Side-chain chemistry at a minibinder interface with a bacterial nucleotidyltransferase domain

A surface that sets exposed hydrocarbon beside clustered charges poses a chemical problem: a binder must cover the nonpolar groups without depriving the charged ones of water or a partner. The target here, a bacterial polymerase beta nucleotidyltransferase domain-containing protein, offers such a surface to a helical minibinder of 63 residues. All structures and effects on binding described here are computed predictions, and none has been measured.

Target sequence: MIDLSFDHLEIVKDILRRCAPHCEVRAFGSRVAGKAKPYSDLDLVLVSTEKLSFKQVSLLRTAFEESKLPFRVDVLDWQTLSPTFRQIVLQKYEVLQGKDKFAETVEVR

Starting binder sequence: MSEEEFSNLALEVYIQAKNELEKEEDIEEVFEEVAEELYEEDGEVTFKEFYNKVMERYRKYVQ

In silico complex, binder last:
């Protein structure tokens, strides 16, 4: 499980749905590994078939900065990660937003 | 050192580095460079060696 309060997780998910609705989003790092401190970053990787535009990344980062979250959110683009860094993410991650439209449809009901 | 063993060690180094830095901008880029170099060197590396290399590179980067 990810080390976030329910309220913080809802803020994160809302921003992701608004700013990057078509990306799978994975969390990794300290909040997934059980080593988070209250001020620890939330490390996110956006997974898409194409490299994210500067505008889209900037939109996400601005939305997180303007939010009420008491910690920073780092946004990485899977397409720009080295093969080695990708393997590091794959060691331990949680999916915060899937590309699965069936899962999103069920939740809306 | 196997790819899986290296990746698990590297994850631990990443977490430690992120937890100890007050300013965390660009640590991902620095970490990635060091991890690639160490993996390419095809040998065994300890947590301390890996961590120290990351921190030394990071200090140069933010300077």

The target's F28, L76, F85 and I88 supply nonpolar surface, next to the acidic D41, D43 and D74 and the basic K35 and R72. Residues belong to the binder unless assigned to the target. Each variant is built on the running best and compared with it, and its substitutions are carried forward only if predicted binding improves.

The first variant, A10L, enlarges a helix 1 residue that rests against target I88. Following this substitution, predicted binding is reduced. The model no longer places the binder with confidence, which suggests that alanine fits a space too tight for leucine.

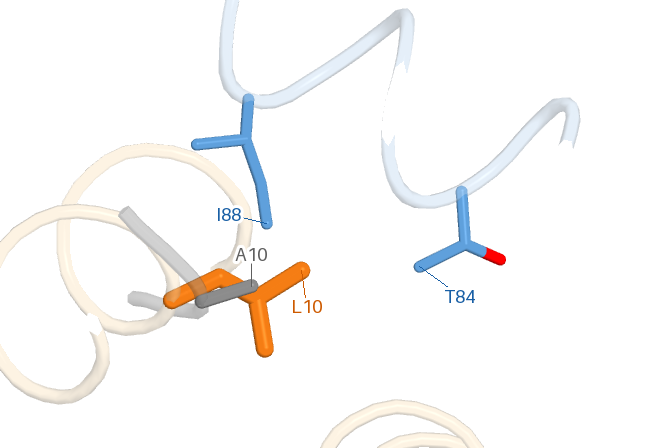
A10L near target T84 and I88, with the old side chain in gray, the new one in orange and target residues in blue. Only one of the repeated predictions is pictured each time, with dashes for its possible hydrogen bonds; only those that persist from model to model count as bonds in the text.

In helix 2, A35V replaces an alanine that only grazes target T84. If this change is made, predicted binding stays about level. Valine makes fuller contact with that threonine, but E32 stops resting against target S82, so a small gain may be offset by a small loss.

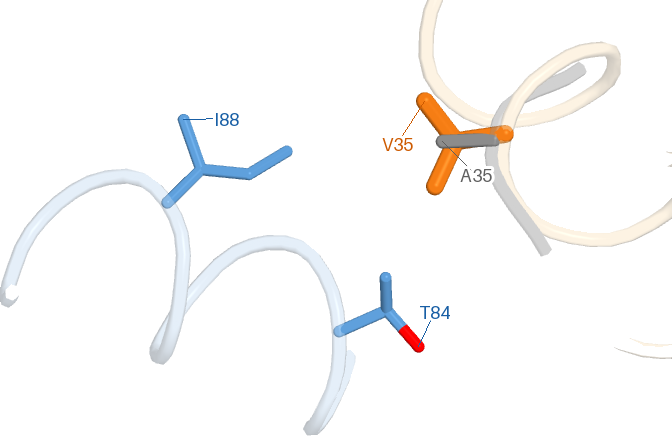
A35V with target T84 and I88.

E4L and Y14F come together in helix 1. E4 brushes target Q91, while Y14 lies against target F28, D43 and F85 and hydrogen-bonds to the aspartate. The pair is predicted to make little difference to binding. Neither new residue holds a steady contact, and F31 loses touch with target F85. The contacts do not explain why these losses cost so little.

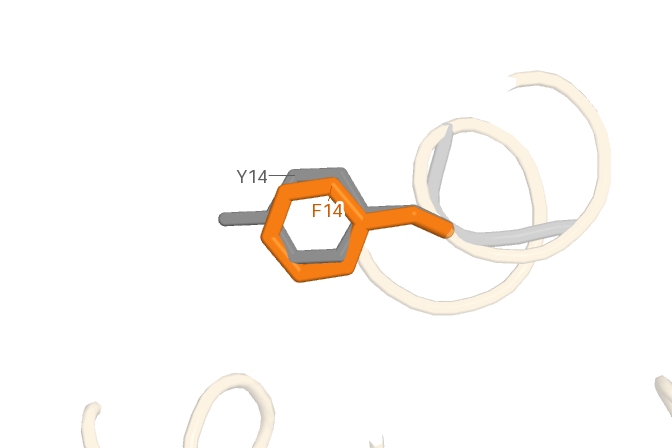
Y14F, with the old binder laid onto the new pose and no target residue close enough to draw.

N8K alters a helix 1 residue at the fringe of target Q91. Following the substitution, predicted binding is enhanced, and this variant becomes the running best. Lysine touches the glutamine just as lightly, so the contacts offer no explanation. It might favor the helix or temper the binder's net negative charge.

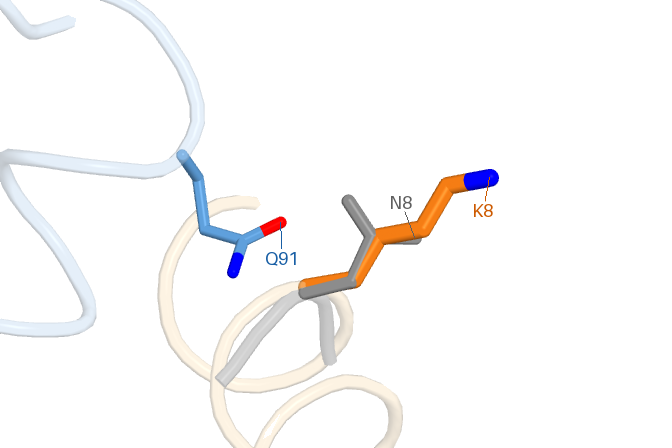
N8K beside target Q91.

The next variant combines I15H, where the helix 1 isoleucine covers target G29 and S30, with Y39H, where the helix 2 tyrosine skims target T84. If both are made, predicted binding falls sharply, and no reliable arrangement of the complex emerges. A polar ring may be a poor replacement for hydrocarbon lying so near the target's backbone, although the two histidines cannot be judged separately.

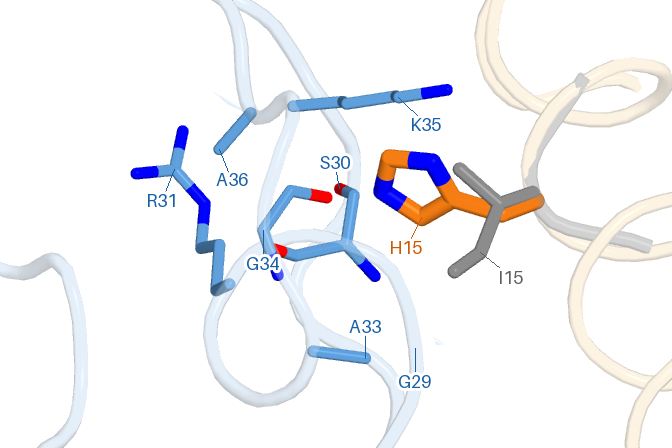
I15H laid onto the earlier design's pose, with target residues including G29, S30 and K35.

S7F is paired with Y14F, both in helix 1. S7 meets target Q87 and Q91, and Y14 sits against target F28, D43 and F85, with its hydroxyl bonded to D43. The combination is predicted to improve binding, and both substitutions enter the running best. F7 meets the same glutamines, F14 keeps its neighbors without the hydrogen bond, and E3 loses contact with target Q87. The ring at position 7 plausibly covers more surface than serine, but neither substitution is tested alone.

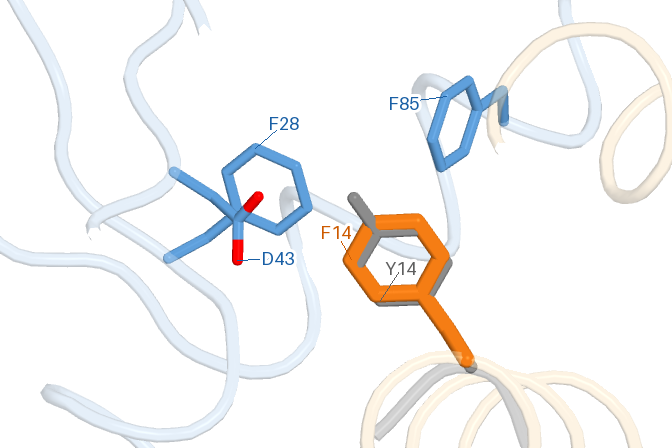
Y14F among target F28, D43 and F85.

E12R reverses the charge of a helix 1 glutamate that forms a salt bridge with target K35. Following the reversal, predicted binding is greatly reduced, and the binder's placement becomes uncertain. The likely cause is repulsion between the arginine and the target's lysine.

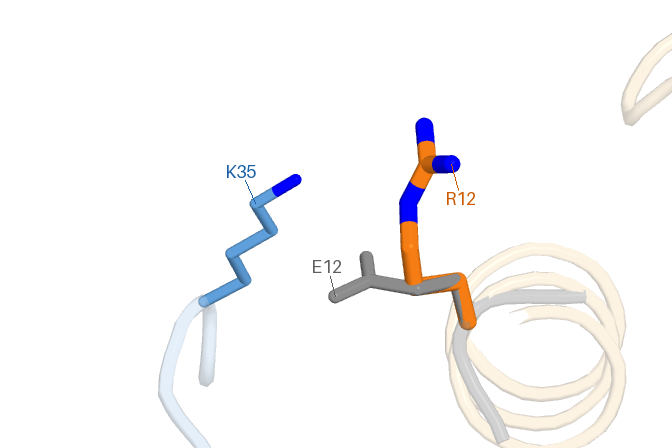
E12R laid onto the earlier design's pose, beside target K35.

F6Y adds a hydroxyl to a helix 1 ring that has only marginal contact with target T84 in the running best. With this addition, predicted binding stays about where it was. Tyrosine is equally peripheral, and its hydroxyl presumably remains in water.

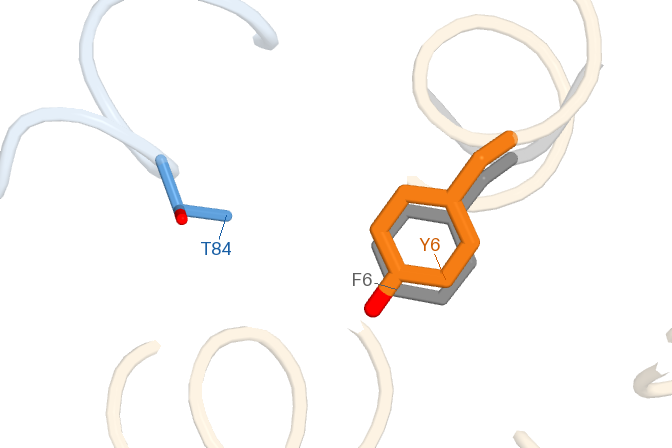
F6Y near target T84.

E12A and E32W remove a glutamate from each helix. E12 pairs with target K35, while E32 lies against target S82 and F85 and hydrogen-bonds to the serine's side chain and backbone. Together the substitutions are expected to impair binding severely. A12 has no lasting partner, and W32 contacts target F85 and I88 but gives up the serine. The lost polar contacts, the bulk of the indole or both could be responsible.

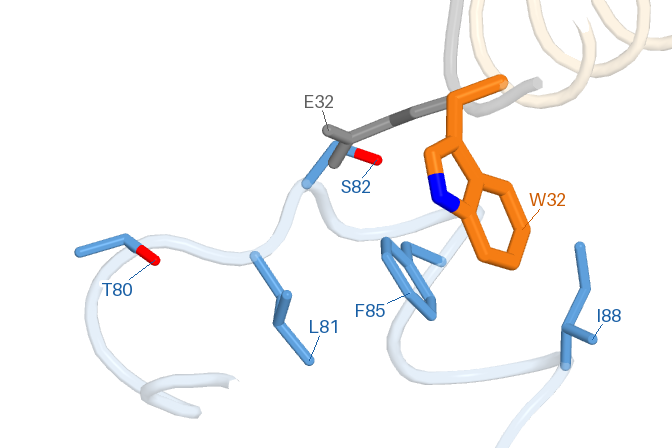
E32W with target residues including S82, F85 and I88.

Another variant carries K18A in helix 1, with E22N and K23E in the following loop. K18 forms salt bridges with target D41, D43 and D74, though it also lies near target R72. E22 has no steady contact, and K23 grazes that arginine. Following these substitutions, predicted binding is much reduced. A18 loses the lysine's contacts, N22 hydrogen-bonds to the backbone of target Y39, and E23 remains marginal. Leaving the aspartate cluster without its counter-charge is the most plausible cause, though it is not isolated.

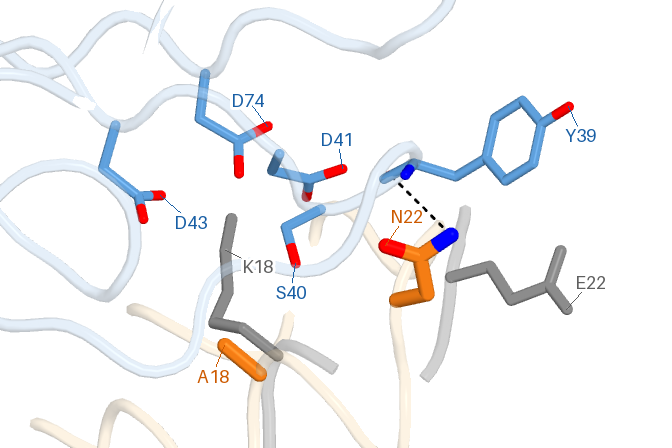
K18A and E22N with target Y39, S40, D41, D43 and D74.

K23E is then made alone, on the loop lysine that brushes target R72. With only this change, predicted binding holds roughly steady. The glutamate finds no regular partner, so charge here seems unimportant. The preceding loss therefore points toward K18A, E22N or their combination.

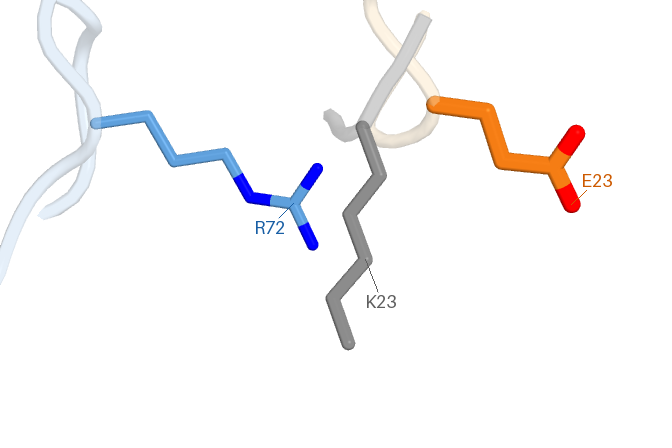
K23E near target R72.

E28T replaces a helix 2 glutamate that sits close to the like charges of target D41, D43 and D74. The substitution is predicted to strengthen binding, and it joins the running best. Threonine hydrogen-bonds to target D74 and contacts target L76 and F85. It appears to relieve repulsion while offering a hydroxyl to the acid and a methyl to the nonpolar surface. The salt bridge between E12 and target K35 disappears in this model, so that pairing seems dispensable.

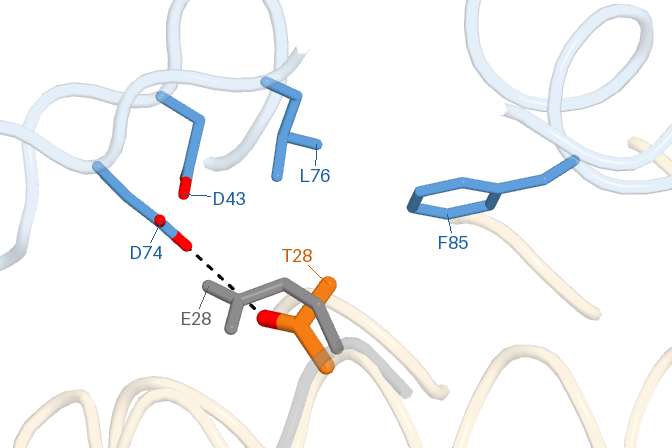
E28T with target D43, D74, L76 and F85.

E25K and E41A both fall in helix 2, where E25 lightly touches target R72 and E41 has no stable contact. Following the two substitutions, predicted binding is essentially unaltered. K25 stays at the edge of the arginine and A41 makes no steady contact, consistent with both positions being largely exposed to water.

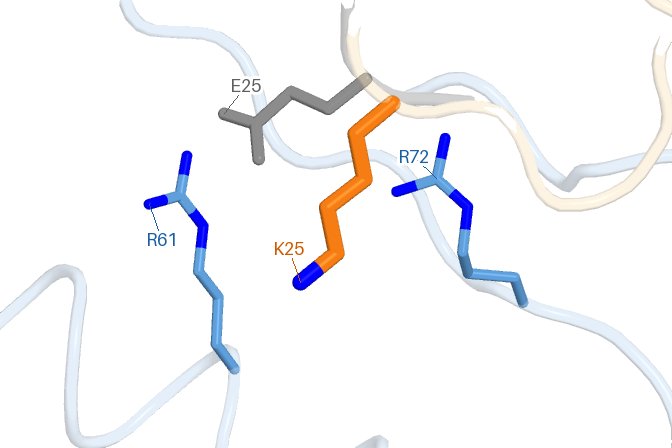
E25K with target R61 and R72.

E32I exchanges the helix 2 glutamate that hydrogen-bonds to target S82 and rests against target F85. If it is made, predicted binding scarcely moves. Isoleucine keeps only the contact with F85, while E36 takes up a hydrogen bond to the serine, perhaps in compensation. T28 also slips away from target L76 and F85, and K18 comes near target R72.

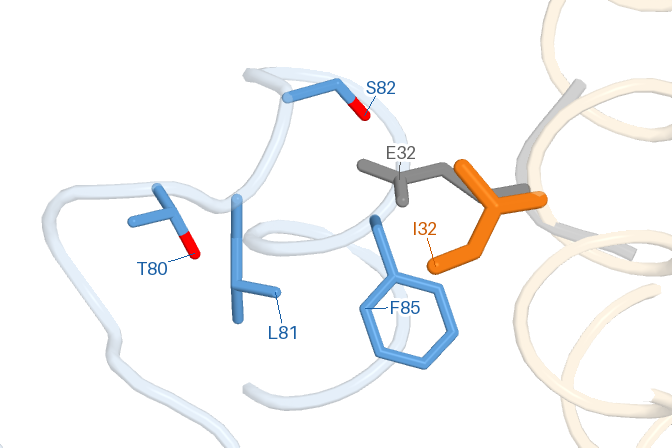
E32I with target T80, L81, S82 and F85.

A10L, F14L and E24L introduce leucines in helix 1 and the loop. A10 adjoins target I88, F14 lies against target F28, D43 and F85, and E24 skims target R72. The set is predicted to weaken binding greatly, and the model cannot settle on a convincing complex. A10L is already unfavorable alone, and losing the flat ring at position 14 may add to the penalty, but that effect is not separated.

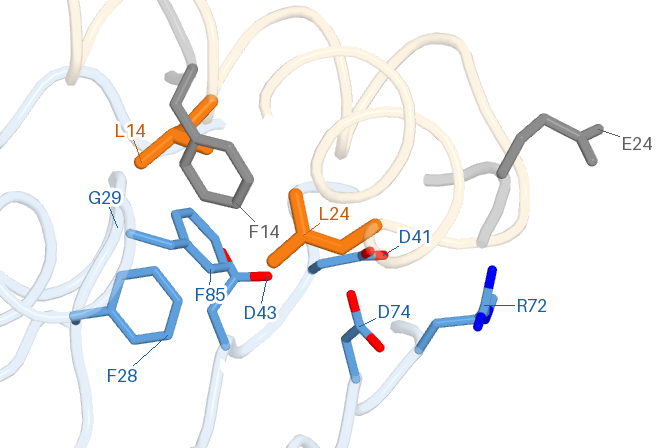
F14L and E24L laid onto the earlier design's pose, with target residues including F28, D43, R72 and F85.

K23G in the loop is combined with E32I and E36D in helix 2. In the running best, the backbone of K23 hydrogen-bonds to target R72, E32 engages target S82 and F85, and E36 bonds to target T84. Following these changes, predicted binding is enhanced, and all three are carried forward. The backbone of G23 bonds to target D41, I32 contacts target F85, and D36 bonds to both target S82 and T84. Meanwhile T28 leaves target F85 and K18 approaches target R72. Glycine may let the loop adjust while aspartate takes over the serine. Since E32I alone is about neutral, the gain seems to need at least one of its companions.

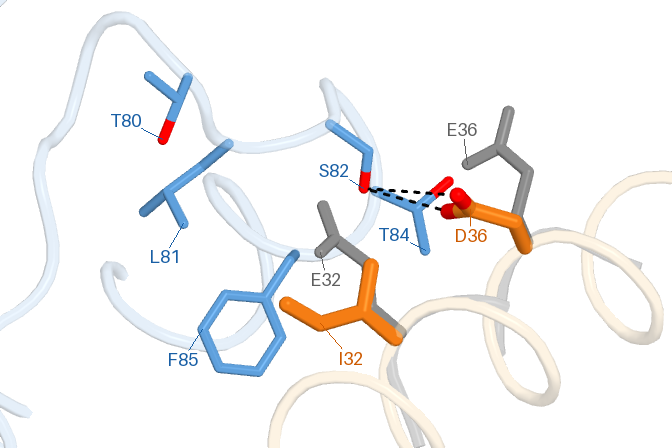
E32I and E36D with target residues including S82, T84 and F85.

A10D and L11M in helix 1 accompany F31Y in helix 2. All three original residues meet target I88, and F31 also meets target F85. If these substitutions are made, predicted binding drops steeply. The contacts nevertheless persist, M11 also reaches target Q91, and F7 shifts toward target T84, trading its packing with Q91 for a backbone hydrogen bond. Burying a carboxylate or a hydroxyl against nonpolar surface is a likely cost, though no single substitution can be blamed.

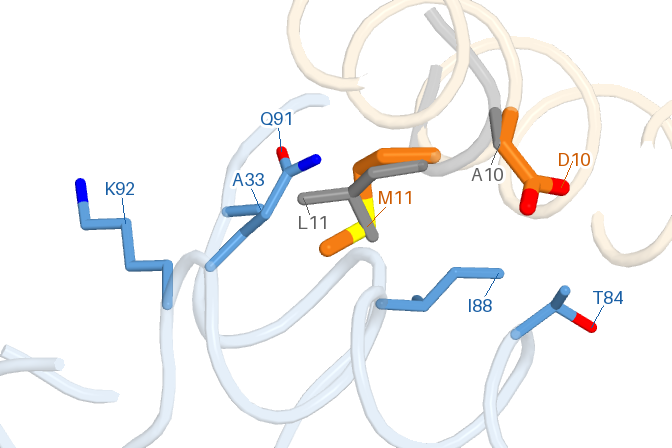
L11M and A10D with target residues including T84, I88 and Q91.

E25K is next made alone, at a helix 2 glutamate that now rests against target R72. It is expected to have little effect on binding. Lysine touches the arginine only faintly and may simply turn toward water, avoiding repulsion.

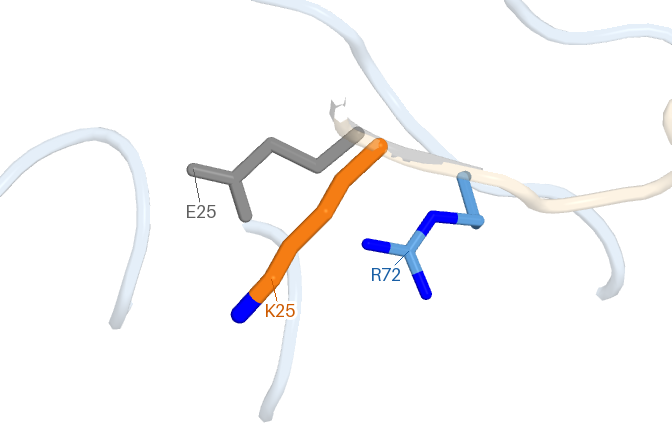
E25K beside target R72.

Y39F removes the hydroxyl from the helix 2 tyrosine that lies against target T84. Following its removal, predicted binding is about the same. Phenylalanine preserves the contact, suggesting that the ring is sufficient.

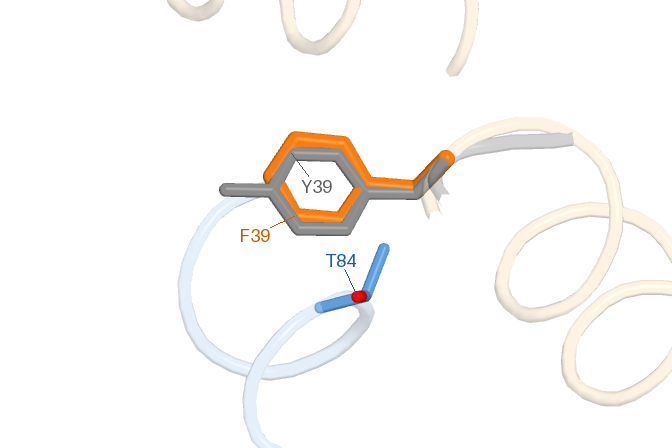
Y39F beside target T84.

The best design overall is the variant that introduces K23G, E32I and E36D, having inherited N8K, S7F, Y14F and E28T. Its interface is modelled with confidence, and its predicted binding is far better than that of the starting binder.

Final binder sequence: MSEEEFFKLALEVFIQAKNELEGEEDITEVFIEVADELYEEDGEVTFKEFYNKVMERYRKYVQ

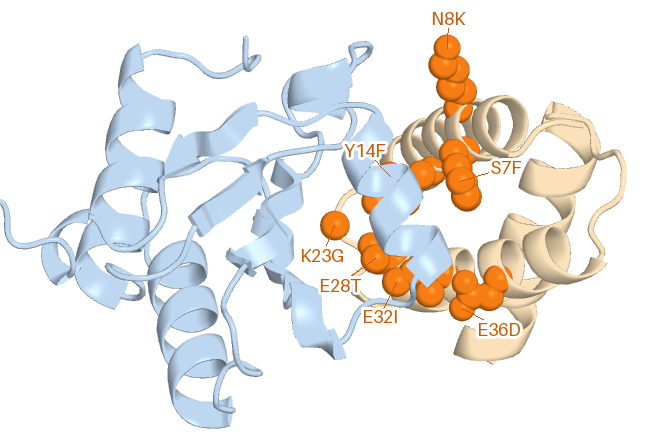
The whole final complex, with the target in pale blue, the binder in pale orange and side chains that differ from the start as orange spheres.

For this target, the predictions favor a closely fitted nonpolar core: a small alanine at position 10, with L11, F31 and I32 over target I88 and F85, an aromatic ring at 14 against target F28, and I15 over target G29 and S30. They also favor lysine at 8 and, in combination with F14, phenylalanine at 7 beside the target's glutamines. The target's aspartate cluster appears best served by lysine at 18 and a small, neutral hydrogen-bond donor such as threonine at 28. At the rim, N19 bonds to target S40 and the backbone of K35, while glycine at 23 and aspartate at 36, favored together with I32, engage target D41 and the target S82 and T84 pair, respectively.

The predictions argue against extra bulk at 10, arginine at 12 facing target K35, and an acid at 28. Less certainly, because the evidence comes from combined substitutions, they discourage polar groups in the core, tryptophan at 32 and loss of the charge at 18. Positions 6, 25, 35 and 39 tolerate the individual changes tried but show no predicted gain from them.